# Designing a minibinder for radial spoke head 14 homolog

The target is radial spoke head 14 homolog from Percomorphaceae, possibly a single domain of it.

Target sequence: PEHPQNQREDSYLILMDPNRAPVAFGRRAVPQLFEQLQVQDPAHKVRALTSLCDLVHDPERLYQTVTGGFLEQLQVQLQDEDDAVRSKTCELLHLVMNHSIGR

Starting binder sequence: SKRKVLRALIRMLKKVRKNPNLSAEEARKAIEEAIKQLKKEGMKSPVKDFSFLAKIFKENPKLKSKEKRFLIKTAISILEAQ

This is the structural model for those sequences.
């Protein structure tokens, strides 16, 4: 089992994070993750919502989420048939609404 | 005073959150009562937040009790941050 490891092992693990969606660079990060909520696959939605939960701890990303009209899109996700999608959506709403900018 | 109103609303919402069978109608009515009191105090920001929550409860009848109680926790946290 002592096989040479790929020099990009850390990069591979980052790309294969099962709980996160890939995050676009710069100002596209939040809008692109919200675009991913339009897909039908609940696992993809949960990963996007989880990445959004990470991102909204940054005040600039939170501001973008609130001012971009994305909260109404989260309301739609509360009707998703998947329990994990609904639960993660509630977590994101909590984070957004409890921050001073989100109020 | 604003502090007395906020404390009373928080107490009321904590009681609502303890209901393991919380219905959407009960959650919405509690939020609407809070909106009424917050408007009387001139607190525009929490009124906007609570109006969004009331709309959620009205428009999402399929929310489970756990999810409704979690959103009441969010309402409590908003008031505690005032």
């Amino acid at each position: 089992p002592e096989h040479p490891q790929n020099q990009r092992e850390d990069s591979y693990l980052i790309l294969m994070d099962p709980n996160r969606a890939p995050v676009a660079f710069g100002r596209r990060a939040v809008p692109q993750l919200f675009e991913q909520l339009q897909v039908q696959d609940p696992a993809h939605k949960v990963r996007a919502l989880t990445s959004l939960c990470d991102l909204v701890h940054d005040p600039e990303r939170l501001y973008q989420t609130v001012t971009g009209g994305f909260l109404e899109q989260l309301q739609v996700q509360l009707q998703d048939e998947d329990d994990a999608v609904r639960s993660k959506t509630c977590e994101l709403l909590h984070l957004v609404m409890n921050h001073s900018i989100g109020r | 005073s604003k502090r007395k109103v906020l404390r009373a609303l928080i107490r009321m919402l904590k009681k609502v959150r303890k209901n393991p069978n919380l219905s959407a109608e009960e959650a919405r009515k509690a939020i609407e009562e809070a909106i009424k009191q917050l408007k009387k105090e001139g607190m525009k920001s929490p009124v906007k937040d609570f109006s969004f929550l009331a709309k959620i409860f009205k428009e999402n009848p399929k929310l489970k009790s756990k999810e409704k109680r979690f959103l009441i926790k969010t309402a409590i946290s908003i008031l505690e941050a005032q």

All structures and binding effects described here come from computation, not from experiment.

## F70L/T74H

What happens with a smaller side chain at binder position 70 and a larger one at 74, both in helix 4? Predicted binding is greatly reduced, so the starting design remains the current lead. Its Phe70 lies against target Cys90, Glu91 and His94, while its Thr74 hydrogen-bonds to His94 and touches Met97. The variant has no reliable pose, perhaps because leucine covers less surface or histidine crowds the site.

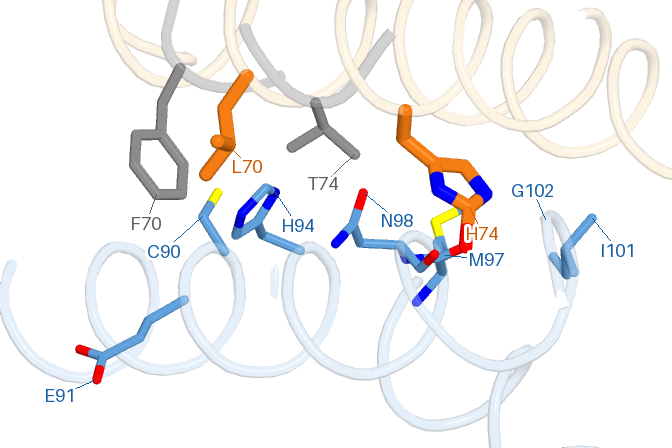
F70L/T74H near target Cys90, Glu91, His94 and Met97, with old side chains gray, new ones orange and target residues blue. Throughout, dashed lines are the polar contacts of just the one model drawn; the text goes by what most predictions agree on, which may be fewer bonds.

## T74Q/S77L

How does helix 4 respond to glutamine at 74 and leucine at 77? This design comes out far behind in the prediction, with no dependable placement. Binder Ser77 only grazes target His94 and Asn98, whereas Thr74 is closely engaged. Both replacements for threonine are longer, suggesting limited room, though neither is tested alone.

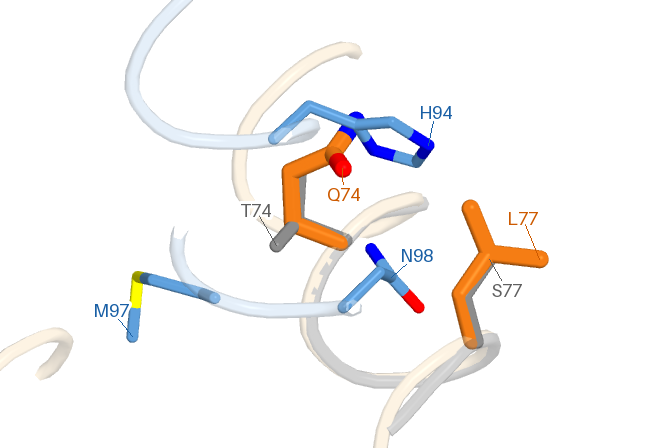
T74Q/S77L overlaid on the lead's pose, near target His94, Met97 and Asn98.

## I78V/Q82N

Does shortening two side chains near the binder's C-terminus matter? Predicted binding is essentially unchanged, and the current lead stays. Valine rests on target Met97 as isoleucine does. Binder Asn82 brushes target Arg103, where Gln82 has no stable contact, and the backbone of binder Ala81 gains a hydrogen bond to that arginine, without evident net benefit.

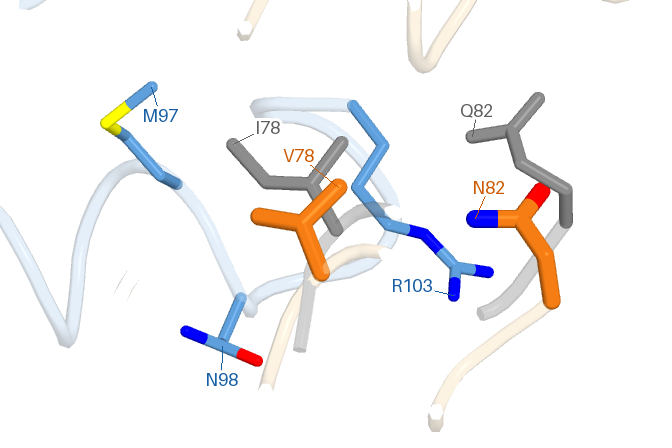
I78V/Q82N beside target Met97, Asn98 and Arg103.

## F52Y/K64L

What about adding a hydroxyl in helix 3 and removing a charge from the following loop? The modelled interaction gets weaker. Binder Tyr52 keeps phenylalanine's packing on target Leu71, Leu93 and Met97 and adds a hydrogen bond to the Leu71 backbone. Binder Leu64 gives up lysine's salt bridge to target Asp83, but also its like-charge approach to Arg86. Burying the hydroxyl may be costly, though either substitution could be responsible.

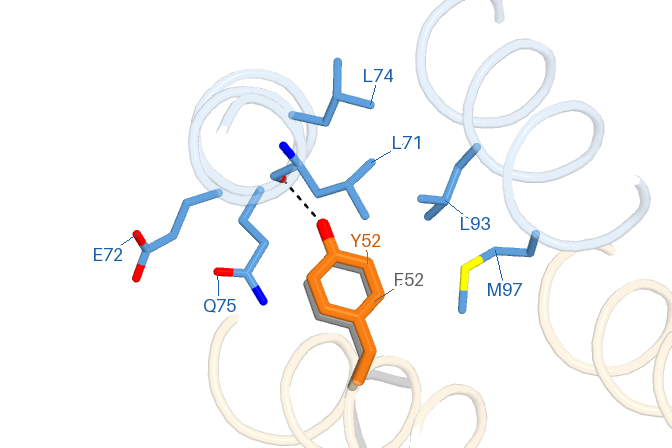
F52Y among target Leu71, Gln75, Leu93 and Met97.

## L63F/E67D

How do a bulkier loop residue and a shorter acid in helix 4 fare? The design is inferior by the score. Binder Phe63 contacts target Leu78 as leucine does. Binder Asp67 touches target Ser87 and Cys90 but loses glutamate's salt bridge to Arg86, while remaining near the negative Asp83. It plausibly keeps the repulsion without the compensation.

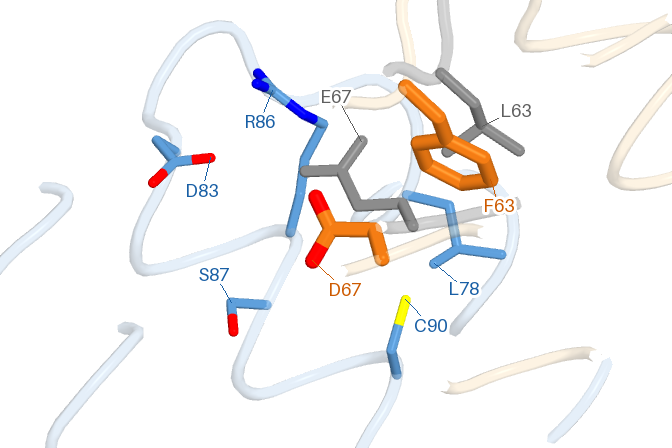
L63F/E67D with target Leu78, Asp83, Arg86, Ser87 and Cys90.

## F52Q/K73M

Suppose binder position 52 turns polar and 73 turns nonpolar? Predicted affinity decreases. Gln52 only skims target Leu71 and Met97 and loses Leu93, while binder Met73 loosens lysine's contact with target His94. Both positions give up packing, and an amide seems a poor match for the hydrophobic patch beneath 52.

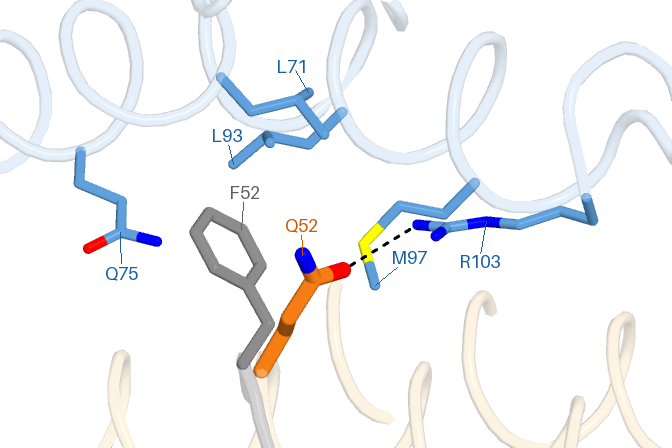
F52Q facing target Leu71, Leu93 and Met97.

## L71V/K73P

What do valine and proline do within helix 4? The prediction puts this design far behind, and its pose is uncertain. In the current lead, binder Leu71 meets target Cys90 and binder Lys73 meets target His94. Valine has less reach, and proline lacks the backbone NH needed for helical hydrogen bonding, so the helix itself may suffer.

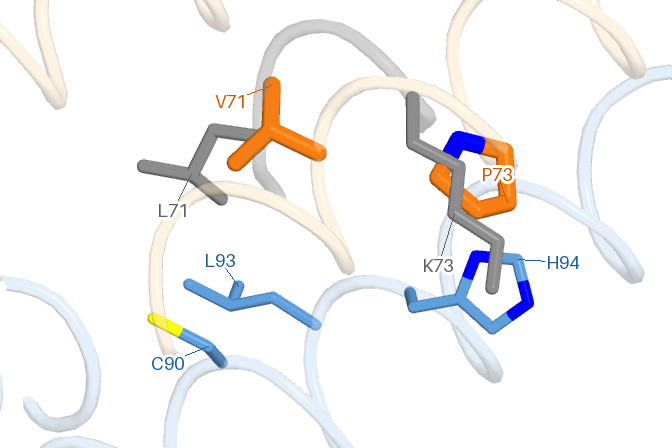
L71V/K73P near target Cys90, Leu93 and His94.

## F52N/K55Y

What if the aromatic ring in helix 3 moves from position 52 to 55? Predicted binding is sharply reduced, and no trustworthy complex emerges. Binder Lys55 makes only marginal contact with target Gln75, so the likelier loss is Phe52, whose hydrophobic patch a small, polar asparagine can hardly cover.

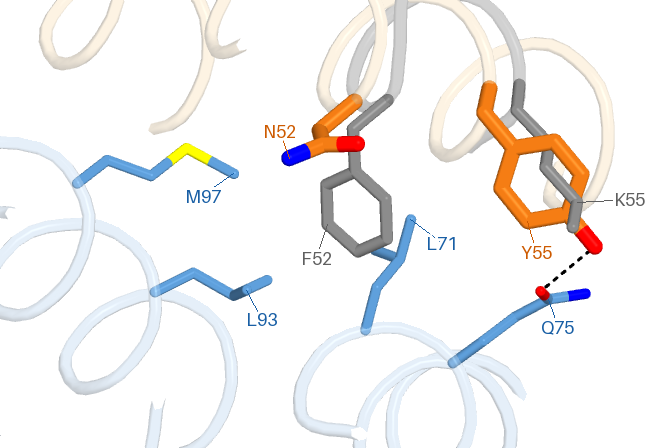
F52N/K55Y near target Leu71, Gln75, Leu93 and Met97.

## D49S/E67L

How does the binder fare when two acids become serine and leucine? The modelled interaction gets much weaker, with no settled pose. Binder Asp49, in helix 3, leans on target Met97, and binder Glu67 pairs with target Arg86. Leucine removes the repulsion from target Asp83 but offers its polar neighbours no hydrogen bonds.

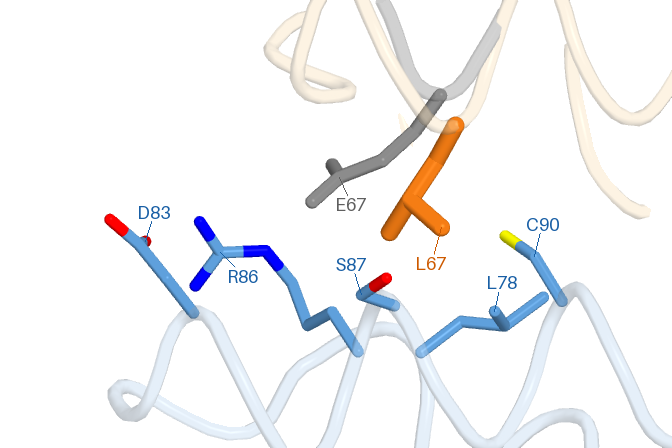
E67L overlaid on the lead's pose, near target Asp83, Arg86, Ser87 and Cys90.

## K73D/S77D

What comes of two aspartates on successive turns of helix 4? The design comes out behind in the prediction. Binder Asp77 hydrogen-bonds to and presses on target His94, but Asp73 loses lysine's contact with that ring. The new bond may not repay the lost packing, and aspartate is also a poor helix former.

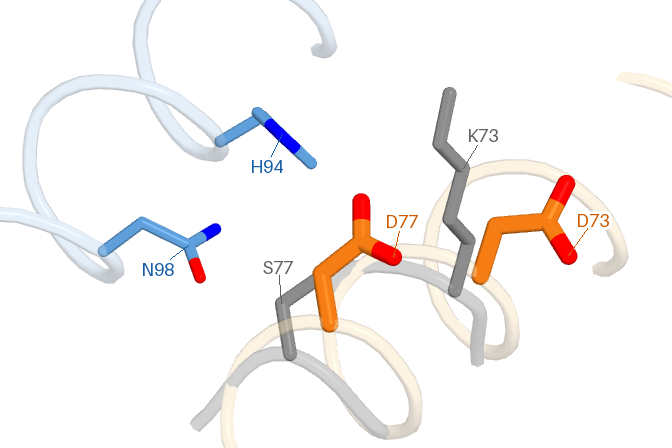
K73D/S77D beside target His94 and Asn98.

## D49T/E67L

Does leucine at binder position 67 behave differently with threonine at 49? This design too is far inferior by the score and cannot be placed reliably. It again removes the binder's Asp49 contact with target Met97 and its Glu67 salt bridge to Arg86. The shared leucine is a natural suspect, but position 49 changes both times.

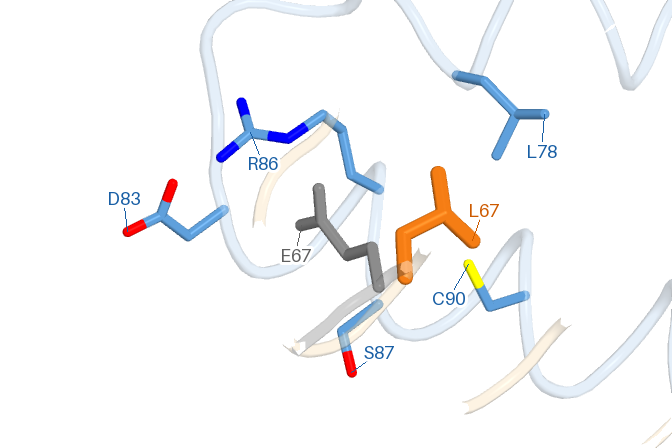
E67L overlaid on the lead's pose, with target Leu78, Asp83, Arg86 and Ser87.

## K55T/S77Q

What about shortening position 55 and lengthening 77, both at the binder's contact rim? Predicted affinity decreases. Thr55 loses lysine's faint contact with target Gln75, while Gln77 gains a hydrogen bond to target His94. These contacts do not readily explain the decline.

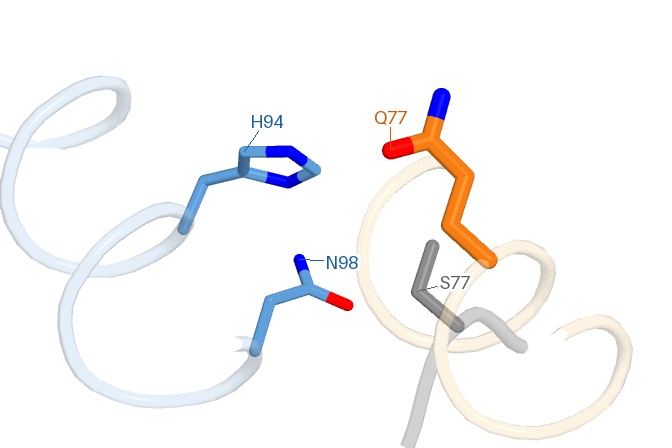
S77Q next to target His94 and Asn98.

## D49A/E67Q

And if the binder's two acids become alanine and glutamine? Predicted binding is improved, and this design becomes the current lead. Ala49 keeps only a light touch on target Met97. Gln67 trades the salt bridge for hydrogen bonds to target Arg86, Ser87 and both the side chain and backbone of Asp83, while still packing on Cys90. Elsewhere, binder Lys66 forms a salt bridge with Asp83, and binder Ser45 bonds to the target Ile101 backbone.

Glutamine has glutamate's reach, lacks its charge, and can both donate and accept hydrogen bonds. That would explain why it suits this site where aspartate and leucine seem not to, although D49A may share the credit.

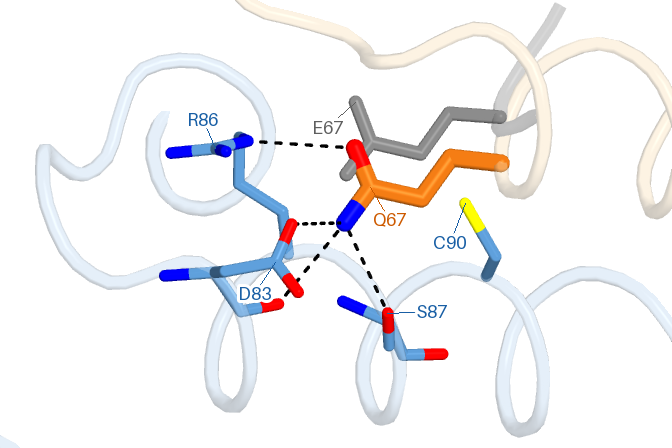
E67Q among target Asp83, Arg86, Ser87 and Cys90.

## K48R/Q67I

What follows from arginine at binder position 48, in helix 3, and isoleucine at 67? Predicted affinity decreases steeply, and the pose becomes unreliable. Lys48 has no persistent target contact in the current lead, whereas isoleucine cannot reproduce Gln67's side-chain hydrogen bonds. As with leucine, the result suggests that this site needs a polar tip.

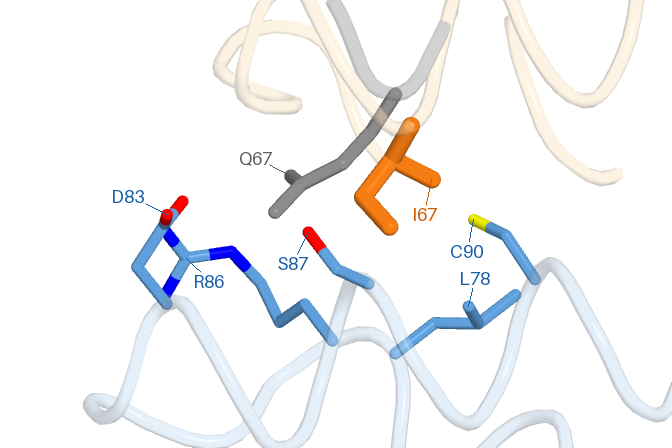
Q67I overlaid on the lead's pose, near target Asp83, Arg86, Ser87 and Cys90.

## N19D/F70M

How does methionine at binder position 70 fare, alongside aspartate in a distant loop? The modelled interaction gets weaker. Position 19 stays clear of the target either way. Met70 keeps target Cys90 and His94 but loses Glu91, hinting that the broad ring fits better. Binder Lys62 also loses a salt bridge to target Glu81, and binder Ser77 a hydrogen bond to target Asn98.

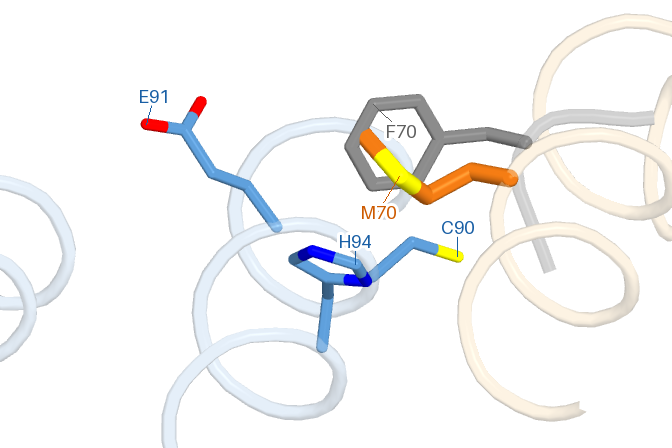
F70M against target Cys90, Glu91 and His94.

## K48D/K62E

What if two binder lysines have their charges reversed? The design is far inferior by the score, with no credible pose. Lys48 lacks a steady partner, but in the current lead the loop residue Lys62 pairs with target Glu81, bonds to the Gln79 backbone and lies against Arg86. Glutamate there would probably repel Glu81.

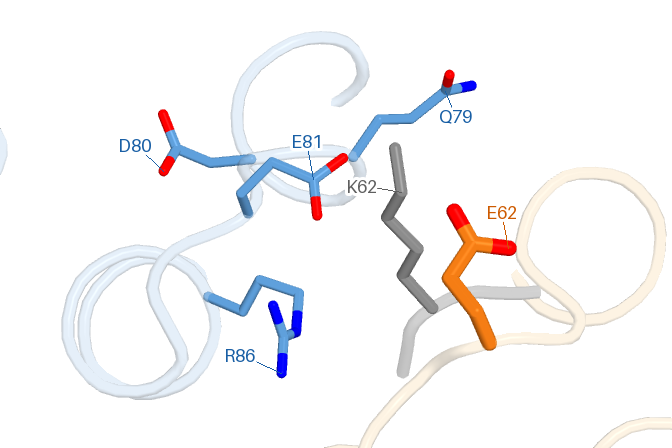
K62E overlaid on the lead's pose, near target Gln79, Asp80, Glu81 and Arg86.

## K55D/K62L

How about leucine at binder position 62, with aspartate at 55? Predicted binding is reduced. Leu62 preserves the packing on target Glu81 and Arg86 and its own backbone bond to Arg86, but loses the salt bridge and the bond to Gln79. Asp55 loses touch with target Gln75. Both substitutions at 62 are consistent with a useful positive charge there.

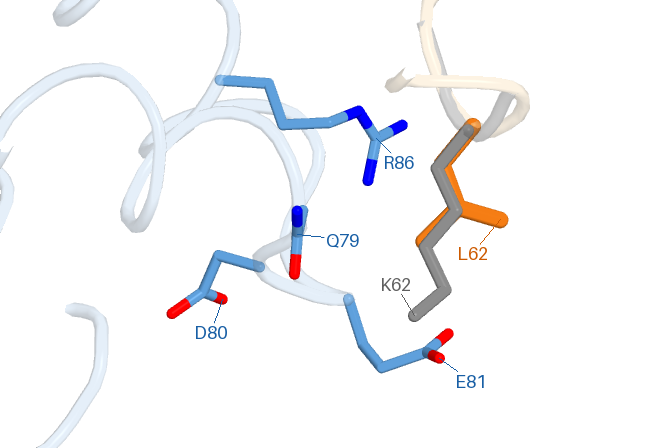
K62L beside target Gln79, Glu81 and Arg86.

## N60H/Q82D

What do histidine in the binder's loop and aspartate at its C-terminus bring? This design comes out well behind in the prediction, by a large margin, and its placement is doubtful. In the current lead, Asn60 sits against target Leu78, while Gln82 has no lasting contact. A ring at 60 may crowd the loop, though the added terminal charge cannot be excluded.

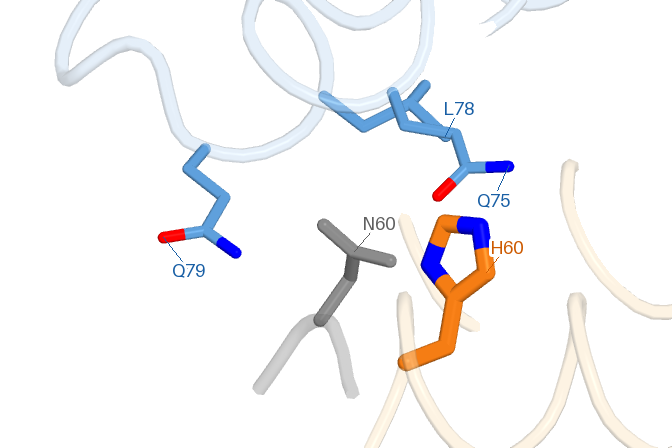
N60H overlaid on the lead's pose, near target Gln75, Leu78 and Gln79.

## P61T/K64S

What happens when two residues of that loop become small alcohols? Predicted affinity increases greatly, making this the current lead. Binder Thr61 just reaches target Gln79, which proline does not. Ser64 drops lysine's contact with target Asp83 and its like-charge approach to Arg86. Binder Asn60 now bonds to the target Leu78 backbone and rests on Gln79, and binder Phe52 shifts from target Gln75 to Leu71. The binder's Ser45 and Lys66 lose their links to target Ile101 and Asp83.

Replacing the rigid proline may let the loop settle. Relief of repulsion could help too, but the earlier design with K64L also removes that charge and falls behind, so neither substitution can be credited alone.

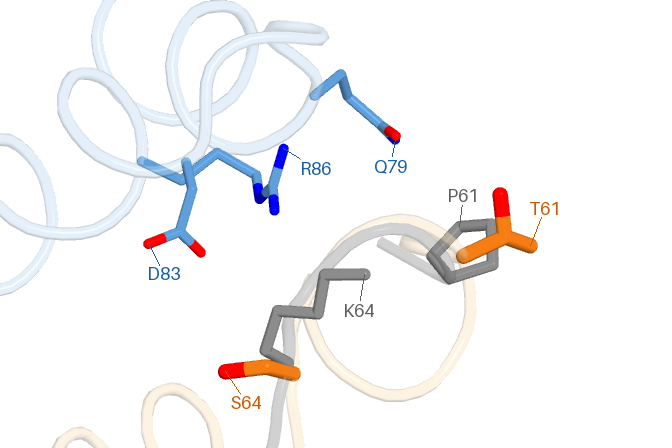
P61T/K64S near target Gln79, Asp83 and Arg86.

## What the target wants from a binder

The best design overall carries D49A/P61T/K64S/E67Q. It is far superior to the start by the score, and its interface is confidently predicted.

Final sequence: SKRKVLRALIRMLKKVRKNPNLSAEEARKAIEEAIKQLKKEGMKSPVKAFSFLAKIFKENTKLSSKQKRFLIKTAISILEAQ

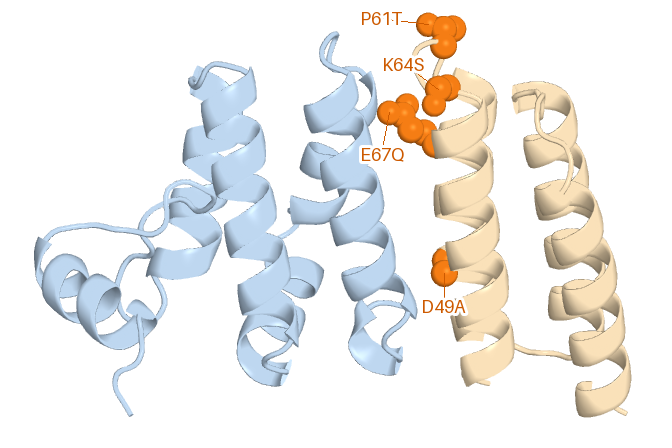
The whole final complex, with the target pale blue, the binder pale orange and side chains that differ from the start as orange spheres.

Because the substitutions come in pairs, preferences at single positions are inferences. The predictions favor hydrophobic cover over target Leu71, Leu78, Leu93 and Met97, supplied by binder Phe52, Leu53, Ile56, Leu63 and Ile78, with valine apparently tolerated at 78. Along the target's Cys90 to His94 stretch, they favor the binder's aromatic Phe70 and compact Thr74, flanked by Leu71 and Lys73.

The target's polar region appears to want a long, neutral amide at binder position 67 for Asp83, Arg86 and Ser87, a lysine at 62 for Glu81, and an asparagine at 60 for the Leu78 backbone. Threonine at 61 and serine at 64 are favored as a pair.

The predictions argue against polar replacements at binder position 52, larger residues at 74, hydrophobic or short acidic ones at 67, loss of the positive charge at 62, and proline within helix 4. Extra hydrogen bonds from 52 or 77 bring no net predicted gain in these designs, so keeping existing packing appears the better priority.